Scientist: A glycine, with no side chain at all, sits among alanines on a helix of our target, a PadR family transcriptional regulator from Actinomycetota.

The target sequence is: MSSPRTTTTYALLGLLMARPWTTYELAKQVHRSLNWFWPRAERKLYDEPKRLVADGLATATKAATGKRPRTVYGITNAGRAELRRWLGEPPAPRSSEFEGMVKVFFADAGSLSQLTTTLNRIEEEAAERIGALAAMAAVGADVPEFPERLHINALCLRLQLEQEATVLRWADWARDSVGEWKDARDPGSWDARAVLTRLAADARAVTAVVEPHARPA

The starting minibinder, 70 residues long, is: MNKKERKEYYKRVYKSAKKYMKEQIKDGLKKEIIIKYVEKYVSYALDKFYDDETKKEKKEIIRKLKRLLK

Co-folded model of the target and the binder:
Amino acid sequence: MSSPRTTTTYALLGLLMARPWTTYELAKQVHRSLNWFWPRAERKLYDEPKRLVADGLATATKAATGKRPRTVYGITNAGRAELRRWLGEPPAPRSSEFEGMVKVFFADAGSLSQLTTTLNRIEEEAAERIGALAAMAAVGADVPEFPERLHINALCLRLQLEQEATVLRWADWARDSVGEWKDARDPGSWDARAVLTRLAADARAVTAVVEPHARPA
Amino acid sequence: MNKKERKEYYKRVYKSAKKYMKEQIKDGLKKEIIIKYVEKYVSYALDKFYDDETKKEKKEIIRKLKRLLK
């Protein structure tokens, strides 16, 4: 009994829409693009293309170029139709994995030095990712790999940049905040209650802009 | 992509990366940051090709651009 199709199934099928790929090329493309919002695809790179072939959604062709035989995967008309059908389904609820935040959430089990190191690494990673996004945007504007998909790439990259910029700004604020603490378990005069009150107000303000029905009369 | 098309693409990437580098210089970024950004640019533009020839060309383009920065 075959497993149900998953988001990884359709993500790989979507990459095959762009062009045929060897397994190696597909792995590289997942890393340089899809990993930004669906890194789970990386773990299924060797099994999922074979499953797509078995289901008639993709083809496997042997390419004997040079001295290494290679399997090239391509999409079928049935695969194109199935991807189109899946795009009509509402997306599953969002989820994310952010180990740095798990360490922040349990920081009171450690030292301020450990927390500060984690915050510095979160900030450093966000800056590195912003640099990568800047390069991707600049290449896309001038020497695009898939010119016919620029509008899709622009939508995706804009959100990714906004997310990383938010993490960067948060990390800076968090470092400043933690700098006022006496200990990981003792914030001293840093007023957590005032911070939470401000956050509640900020959340209401954001909700009012997005949903007019929620605005007070 | 045939040999001629590939050679033309490498030339386009070099010219485009050089333009990108000049924009970073105009923005006043430090040399070390410009090098990182240009390396990311060239890598992203060429890493869609997975052969040894392209890896060599990537290194050569980066070397040329670094010389211009010095």

Colleague: Every structure and outcome here is a computed prediction, and no binding has been measured.

Scientist: What comes of changing the binder's glutamate 32 to lysine, isoleucine 33 to threonine and lysine 40 to phenylalanine, all in helix 2?

Colleague: The starting binder has no reliable placement, so their original contacts are unknown. The modelled interaction is about the same, and the placement stays uncertain. The start remains our template, the best design so far, on which each new one is built.

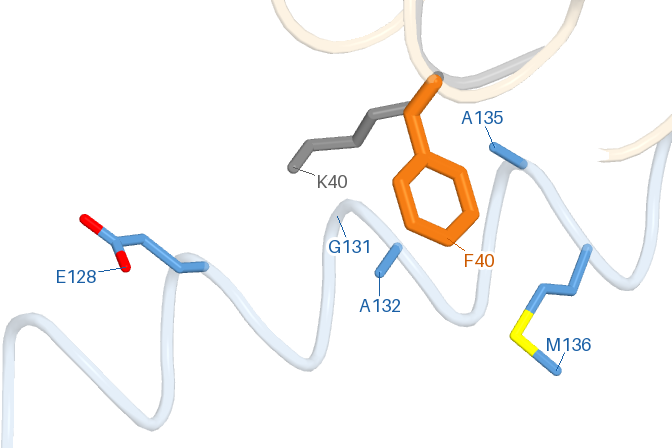
Lysine 40 to phenylalanine, with the old side chain gray, the new one orange, and target residues including Glu128 and Ala132 blue. Dashes in these pictures mark polar contacts in a single prediction; the discussion ignores those that don't recur across predictions.

Scientist: And tyrosine 20 to phenylalanine in helix 1, with tyrosine 41 to phenylalanine in helix 2?

Colleague: The modelled interaction gets stronger, and this becomes the template. The binder now settles with Phe20 against the target's Ala134, Ala135 and Ala138, and Phe41 against its Ala138 and Val139. Removing hydroxyls probably suits this nonpolar patch, though neither substitution can be credited alone.

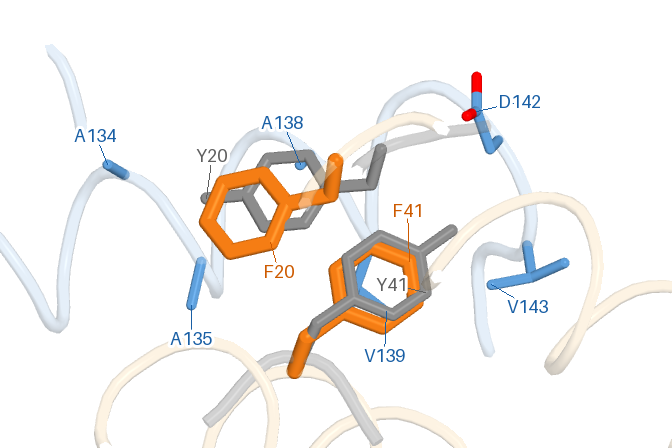
Tyrosines 20 and 41 to phenylalanine, near target Ala134, Ala135, Ala138 and Val139.

Scientist: Tyrosine 37 to tryptophan, in helix 2? The tyrosine rests on the target's Gly131.

Colleague: The predicted effect is positive, so Trp37 is kept. It covers target Ile130, Gly131 and Ala134, and I infer that the broader ring fills the space glycine leaves open. Binder Lys40 also gains target Gly131, while binder Tyr44 trades packing against target Ala135 for Arg32.

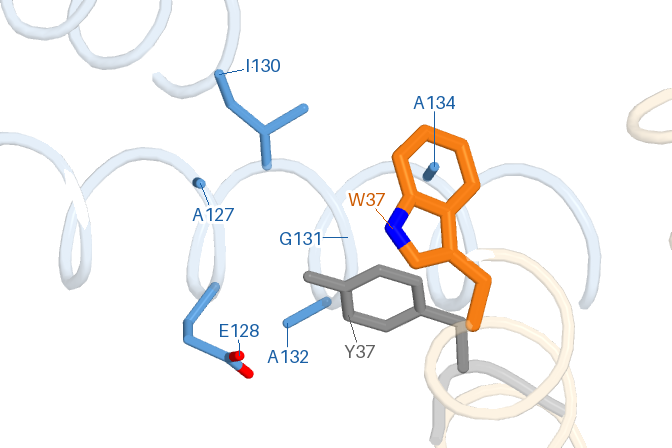
Tyrosine 37 to tryptophan, beside target Ile130, Gly131 and Ala134.

Scientist: What about arginine 12 to glutamine and lysine 19 to glycine in helix 1, plus alanine 45 to arginine in helix 2?

Colleague: Arg12 grazes target Val143, Lys19 forms a salt bridge with target Asp142, and Ala45 sits against target Val139. The modelled interaction gets much weaker, with no dependable placement. The lost charge pair, a helix loosened by glycine, or crowding by arginine could each contribute.

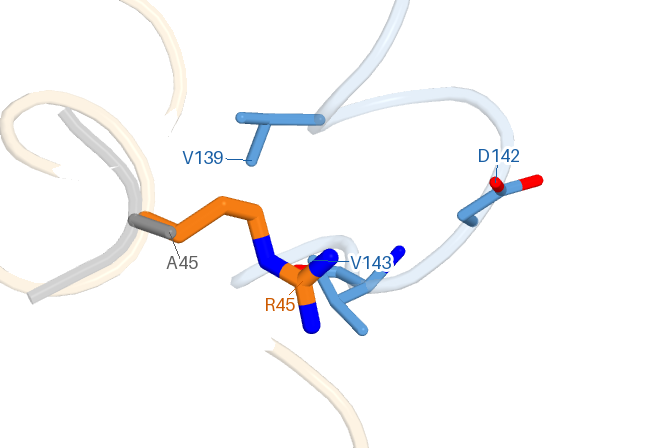
Alanine 45 to arginine, overlaid on the template's pose near target Val139, Asp142 and Val143.

Scientist: Tyrosine 44 to lysine, in helix 2?

Colleague: Tyr44 lies against the target's Arg32, Met136 and Val139, with a backbone hydrogen bond to Arg32. The predicted effect is strongly negative, and the binder no longer docks convincingly. Lysine probably cannot replace the ring's packing, and it brings positive charge toward an arginine.

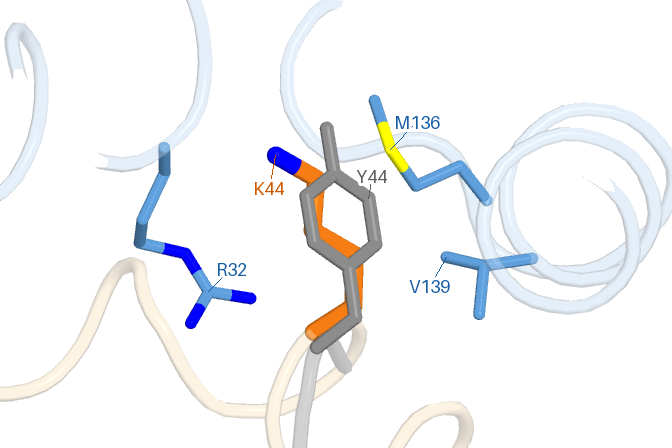
Tyrosine 44 to lysine, with target Arg32, Met136 and Val139.

Scientist: Phenylalanine 20 to leucine and phenylalanine 41 to lysine? Those rings cover the target's alanine patch and Val139.

Colleague: The modelled interaction gets far weaker, leaving no clear arrangement. Burying lysine's charge on a nonpolar surface is a plausible cost, but I cannot separate it from leucine's effect.

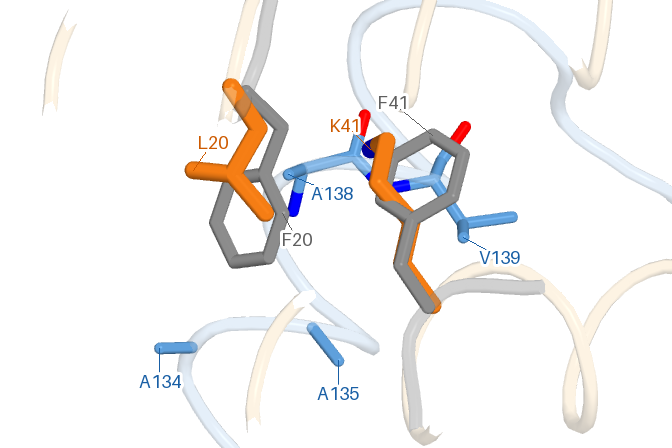
Phenylalanine 20 to leucine and phenylalanine 41 to lysine, overlaid on the template's pose by target Ala134, Ala135, Ala138 and Val139.

Scientist: How about serine 16 to histidine in helix 1, with lysine 40 to phenylalanine?

Colleague: Ser16 touches target Asp142, while Lys40 pairs with target Glu128 and lies across Gly131 and Ala132. There is a large negative predicted effect, and the docking becomes uncertain. Histidine may be too bulky there, though either substitution could be responsible.

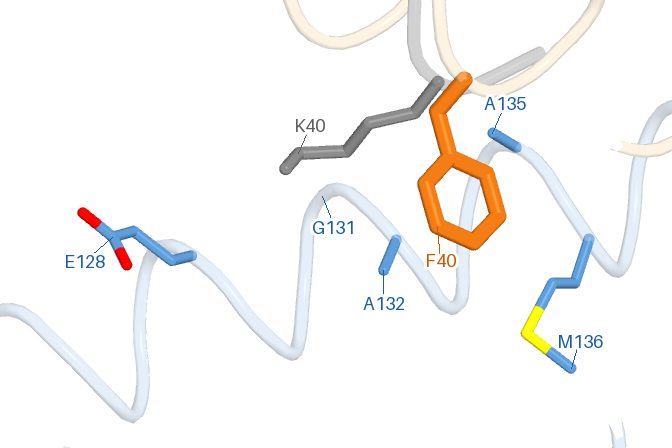
Lysine 40 to phenylalanine, near target Glu128, Gly131 and Ala132.

Scientist: Serine 16 to alanine, next to that same aspartate, with aspartate 47 to lysine in the binder's loop?

Colleague: Asp47 has no lasting partner on the target. The modelled interaction gets weaker. Ala16 still touches target Asp142, and Lys47 hydrogen bonds to target Gln29 and leans on Arg32, but binder Tyr44 loses its backbone hydrogen bond to that arginine. The new contacts may come at the expense of a more useful one.

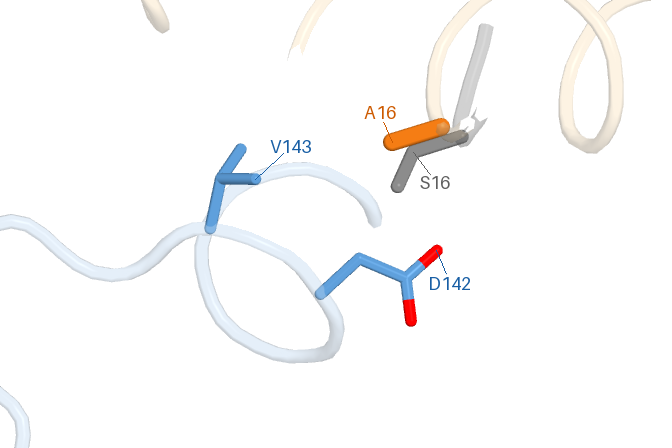
Serine 16 to alanine, beside target Asp142 and Val143.

Scientist: Phenylalanine 20 to methionine, on the target's alanines, and tyrosine 44 to asparagine, against its Arg32, Met136 and Val139?

Colleague: The predicted effect is sharply negative, with no trustworthy placement. Both substitutions remove rings, so lost broad packing is a likely explanation, consistent with the earlier designs at these positions.

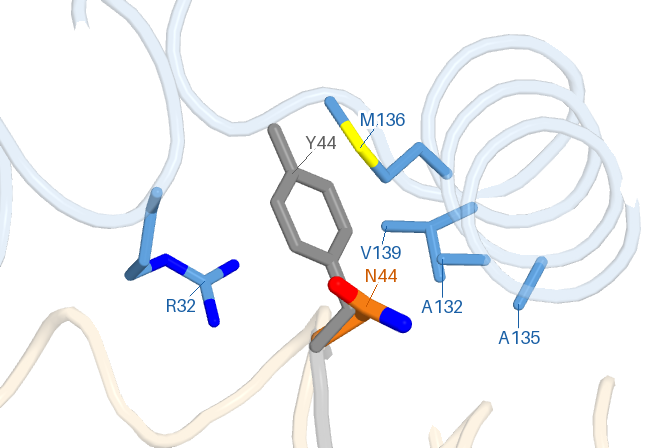
Tyrosine 44 to asparagine, near target Arg32, Met136 and Val139.

Scientist: Lysine 36 to methionine? That helix 2 lysine makes no consistent target contact.

Colleague: The modelled interaction is essentially unchanged, and the template keeps Lys36. Methionine finds no stable partner either, which probably explains the indifference.

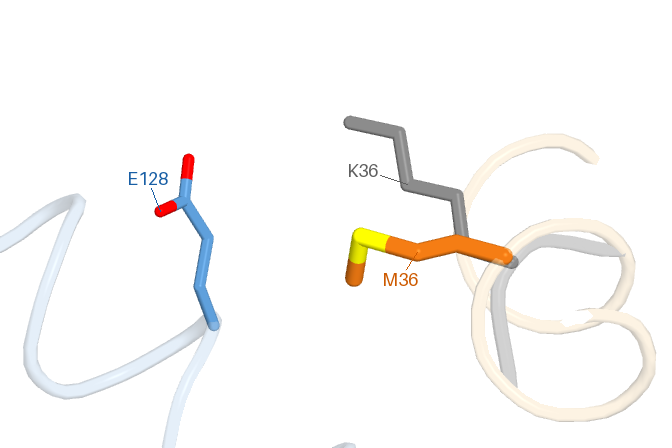
Lysine 36 to methionine, with target Glu128.

Scientist: What happens with lysine 19 to methionine and aspartate 47 to glutamate? Of the originals, only Lys19 has a steady partner, target Asp142.

Colleague: The modelled interaction gets much weaker. Met19 holds no lasting contact, and Glu47 only brushes target Arg32. I suspect the missing salt bridge, since both designs lacking Lys19 fare badly, although neither isolates it.

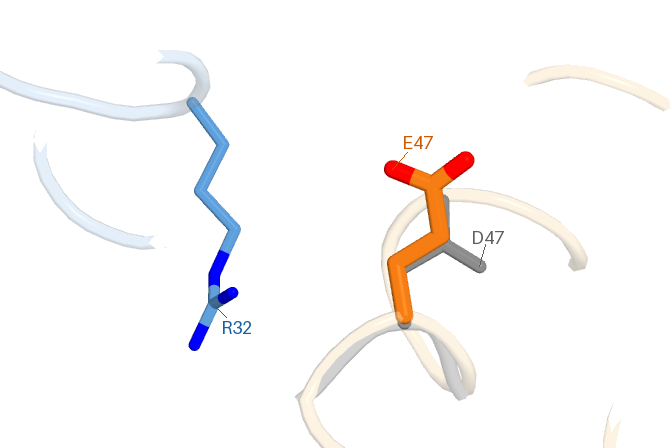
Aspartate 47 to glutamate, beside target Arg32.

Scientist: Lysine 40 to tyrosine, together with lysine 48 to arginine and tyrosine 50 to aspartate in the loop?

Colleague: Lys40 has its bridge to target Glu128, Lys48 touches target Glu145, and Tyr50 lies against target Tyr24, Glu25 and Lys28. The predicted effect is positive, and all three enter the template. Tyr40 gives up the bridge but still covers target Gly131 and Ala132. Arg48 forms a salt bridge with target Glu145 and presses against Arg32 despite their like charges. Asp50 keeps target Tyr24 and pairs with Arg70. The new charge pairs and a ring over glycine may all help, but their shares are unknown.

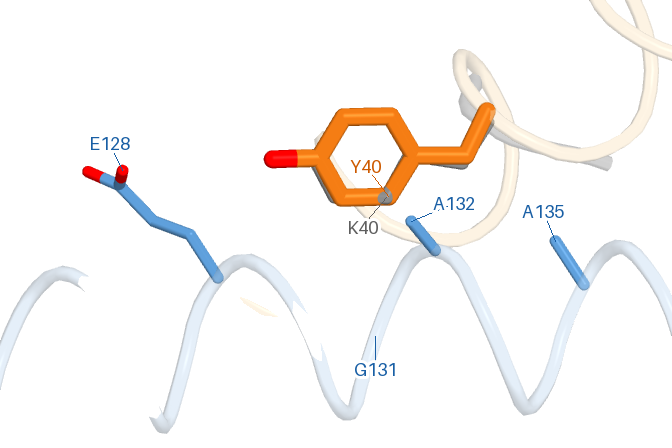
Lysine 40 to tyrosine, near target Glu128, Gly131 and Ala132.

Scientist: Phenylalanine 41 to methionine, tyrosine 44 to alanine and alanine 45 to leucine? All the originals touch target Val139.

Colleague: The modelled interaction gets far weaker, and the binder has no settled position. Removing rings while enlarging a small neighbour probably spoils the fit around that valine.

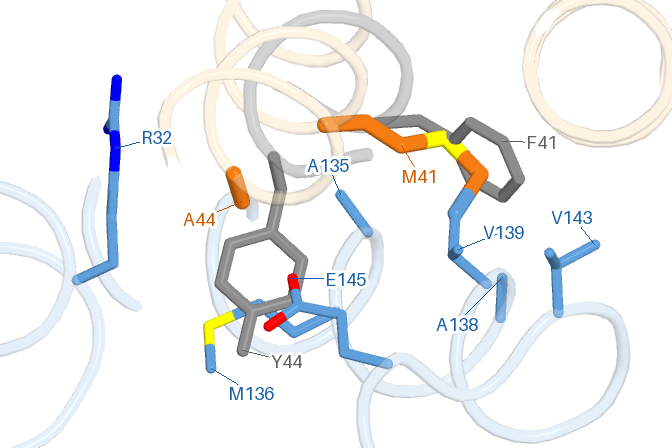
Phenylalanine 41 to methionine and tyrosine 44 to alanine, near target Arg32, Met136, Ala138 and Val139.

Scientist: Tyrosine 40 to isoleucine, where the ring covers target Gly131 and Ala132?

Colleague: Here the predicted effect is negative. Ile40 touches target Ala132 and Ala135 but leaves the glycine, and binder Trp37 loses target Ile130. A short, branched side chain may not reach across Gly131 as tyrosine and lysine do.

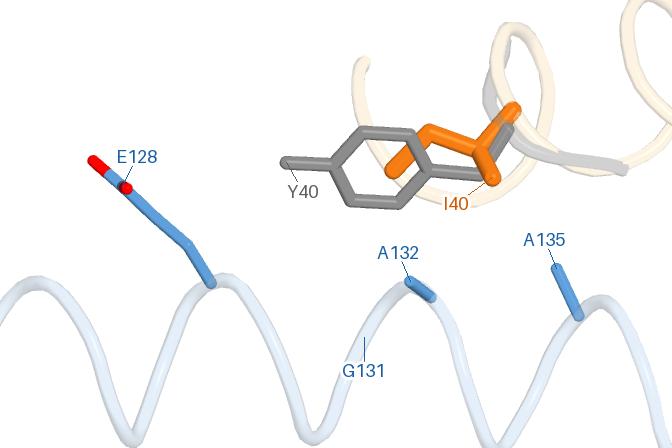
Tyrosine 40 to isoleucine, with target Gly131, Ala132 and Ala135.

Scientist: And lysine 56 to arginine, at a helix 3 position with no regular target contact?

Colleague: The predicted effect is about neutral, so the template stands. Arg56 gains no steady partner. Binder Trp37 again loses target Ile130, suggesting that this particular contact matters little.

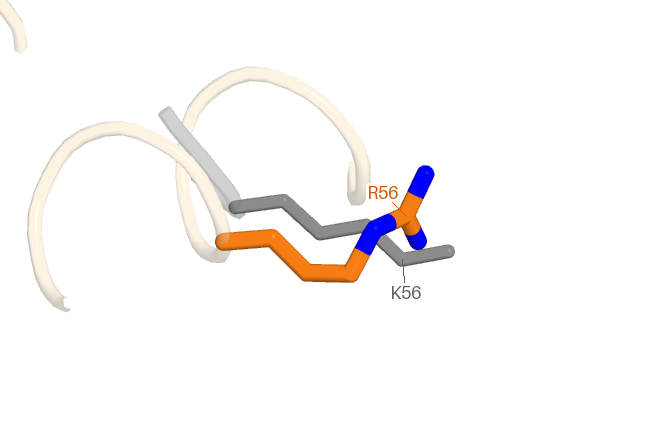
Lysine 56 to arginine, with no target residue near enough to draw.

Scientist: Which design comes out best overall?

Colleague: The one carrying Phe20, Trp37, Tyr40, Phe41, Arg48 and Asp50. Its modelled interaction is much stronger than the start's, and its interface is confidently predicted.

Its sequence is: MNKKERKEYYKRVYKSAKKFMKEQIKDGLKKEIIIKWVEYFVSYALDRFDDDETKKEKKEIIRKLKRLLK

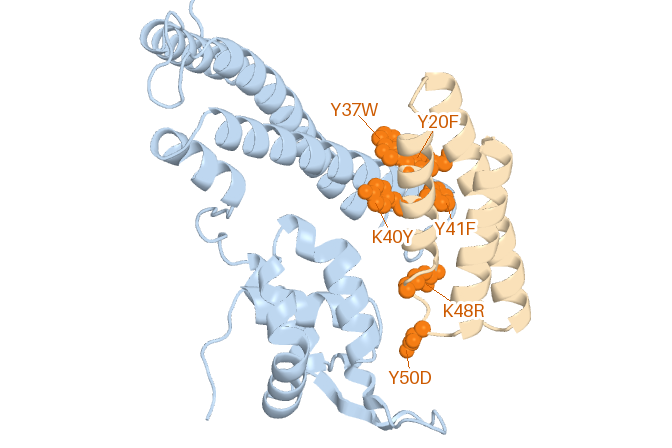
The whole final complex, with the target pale blue, the binder pale orange, and side chains that differ from the start as orange spheres.

Scientist: So what does this target want from a binder?

Colleague: The predictions favor aromatic rings over the small and nonpolar residues of its helix. That means binder Trp37 and Tyr40 over target Gly131, Phe20 and Phe41 on the target's alanine patch, and Tyr44 against target Arg32, Met136 and Val139. Around that core they favor complementary charges: binder Lys19, Arg48 and Asp50 facing target Asp142, Glu145 and Arg70, respectively. Small side chains at binder positions 16 and 45 look safer, though that, like the charge pairs, rests on combined substitutions. They argue against stripping out the rings, putting lysine at binder position 41 or 44, or giving up the salt bridge to target Asp142.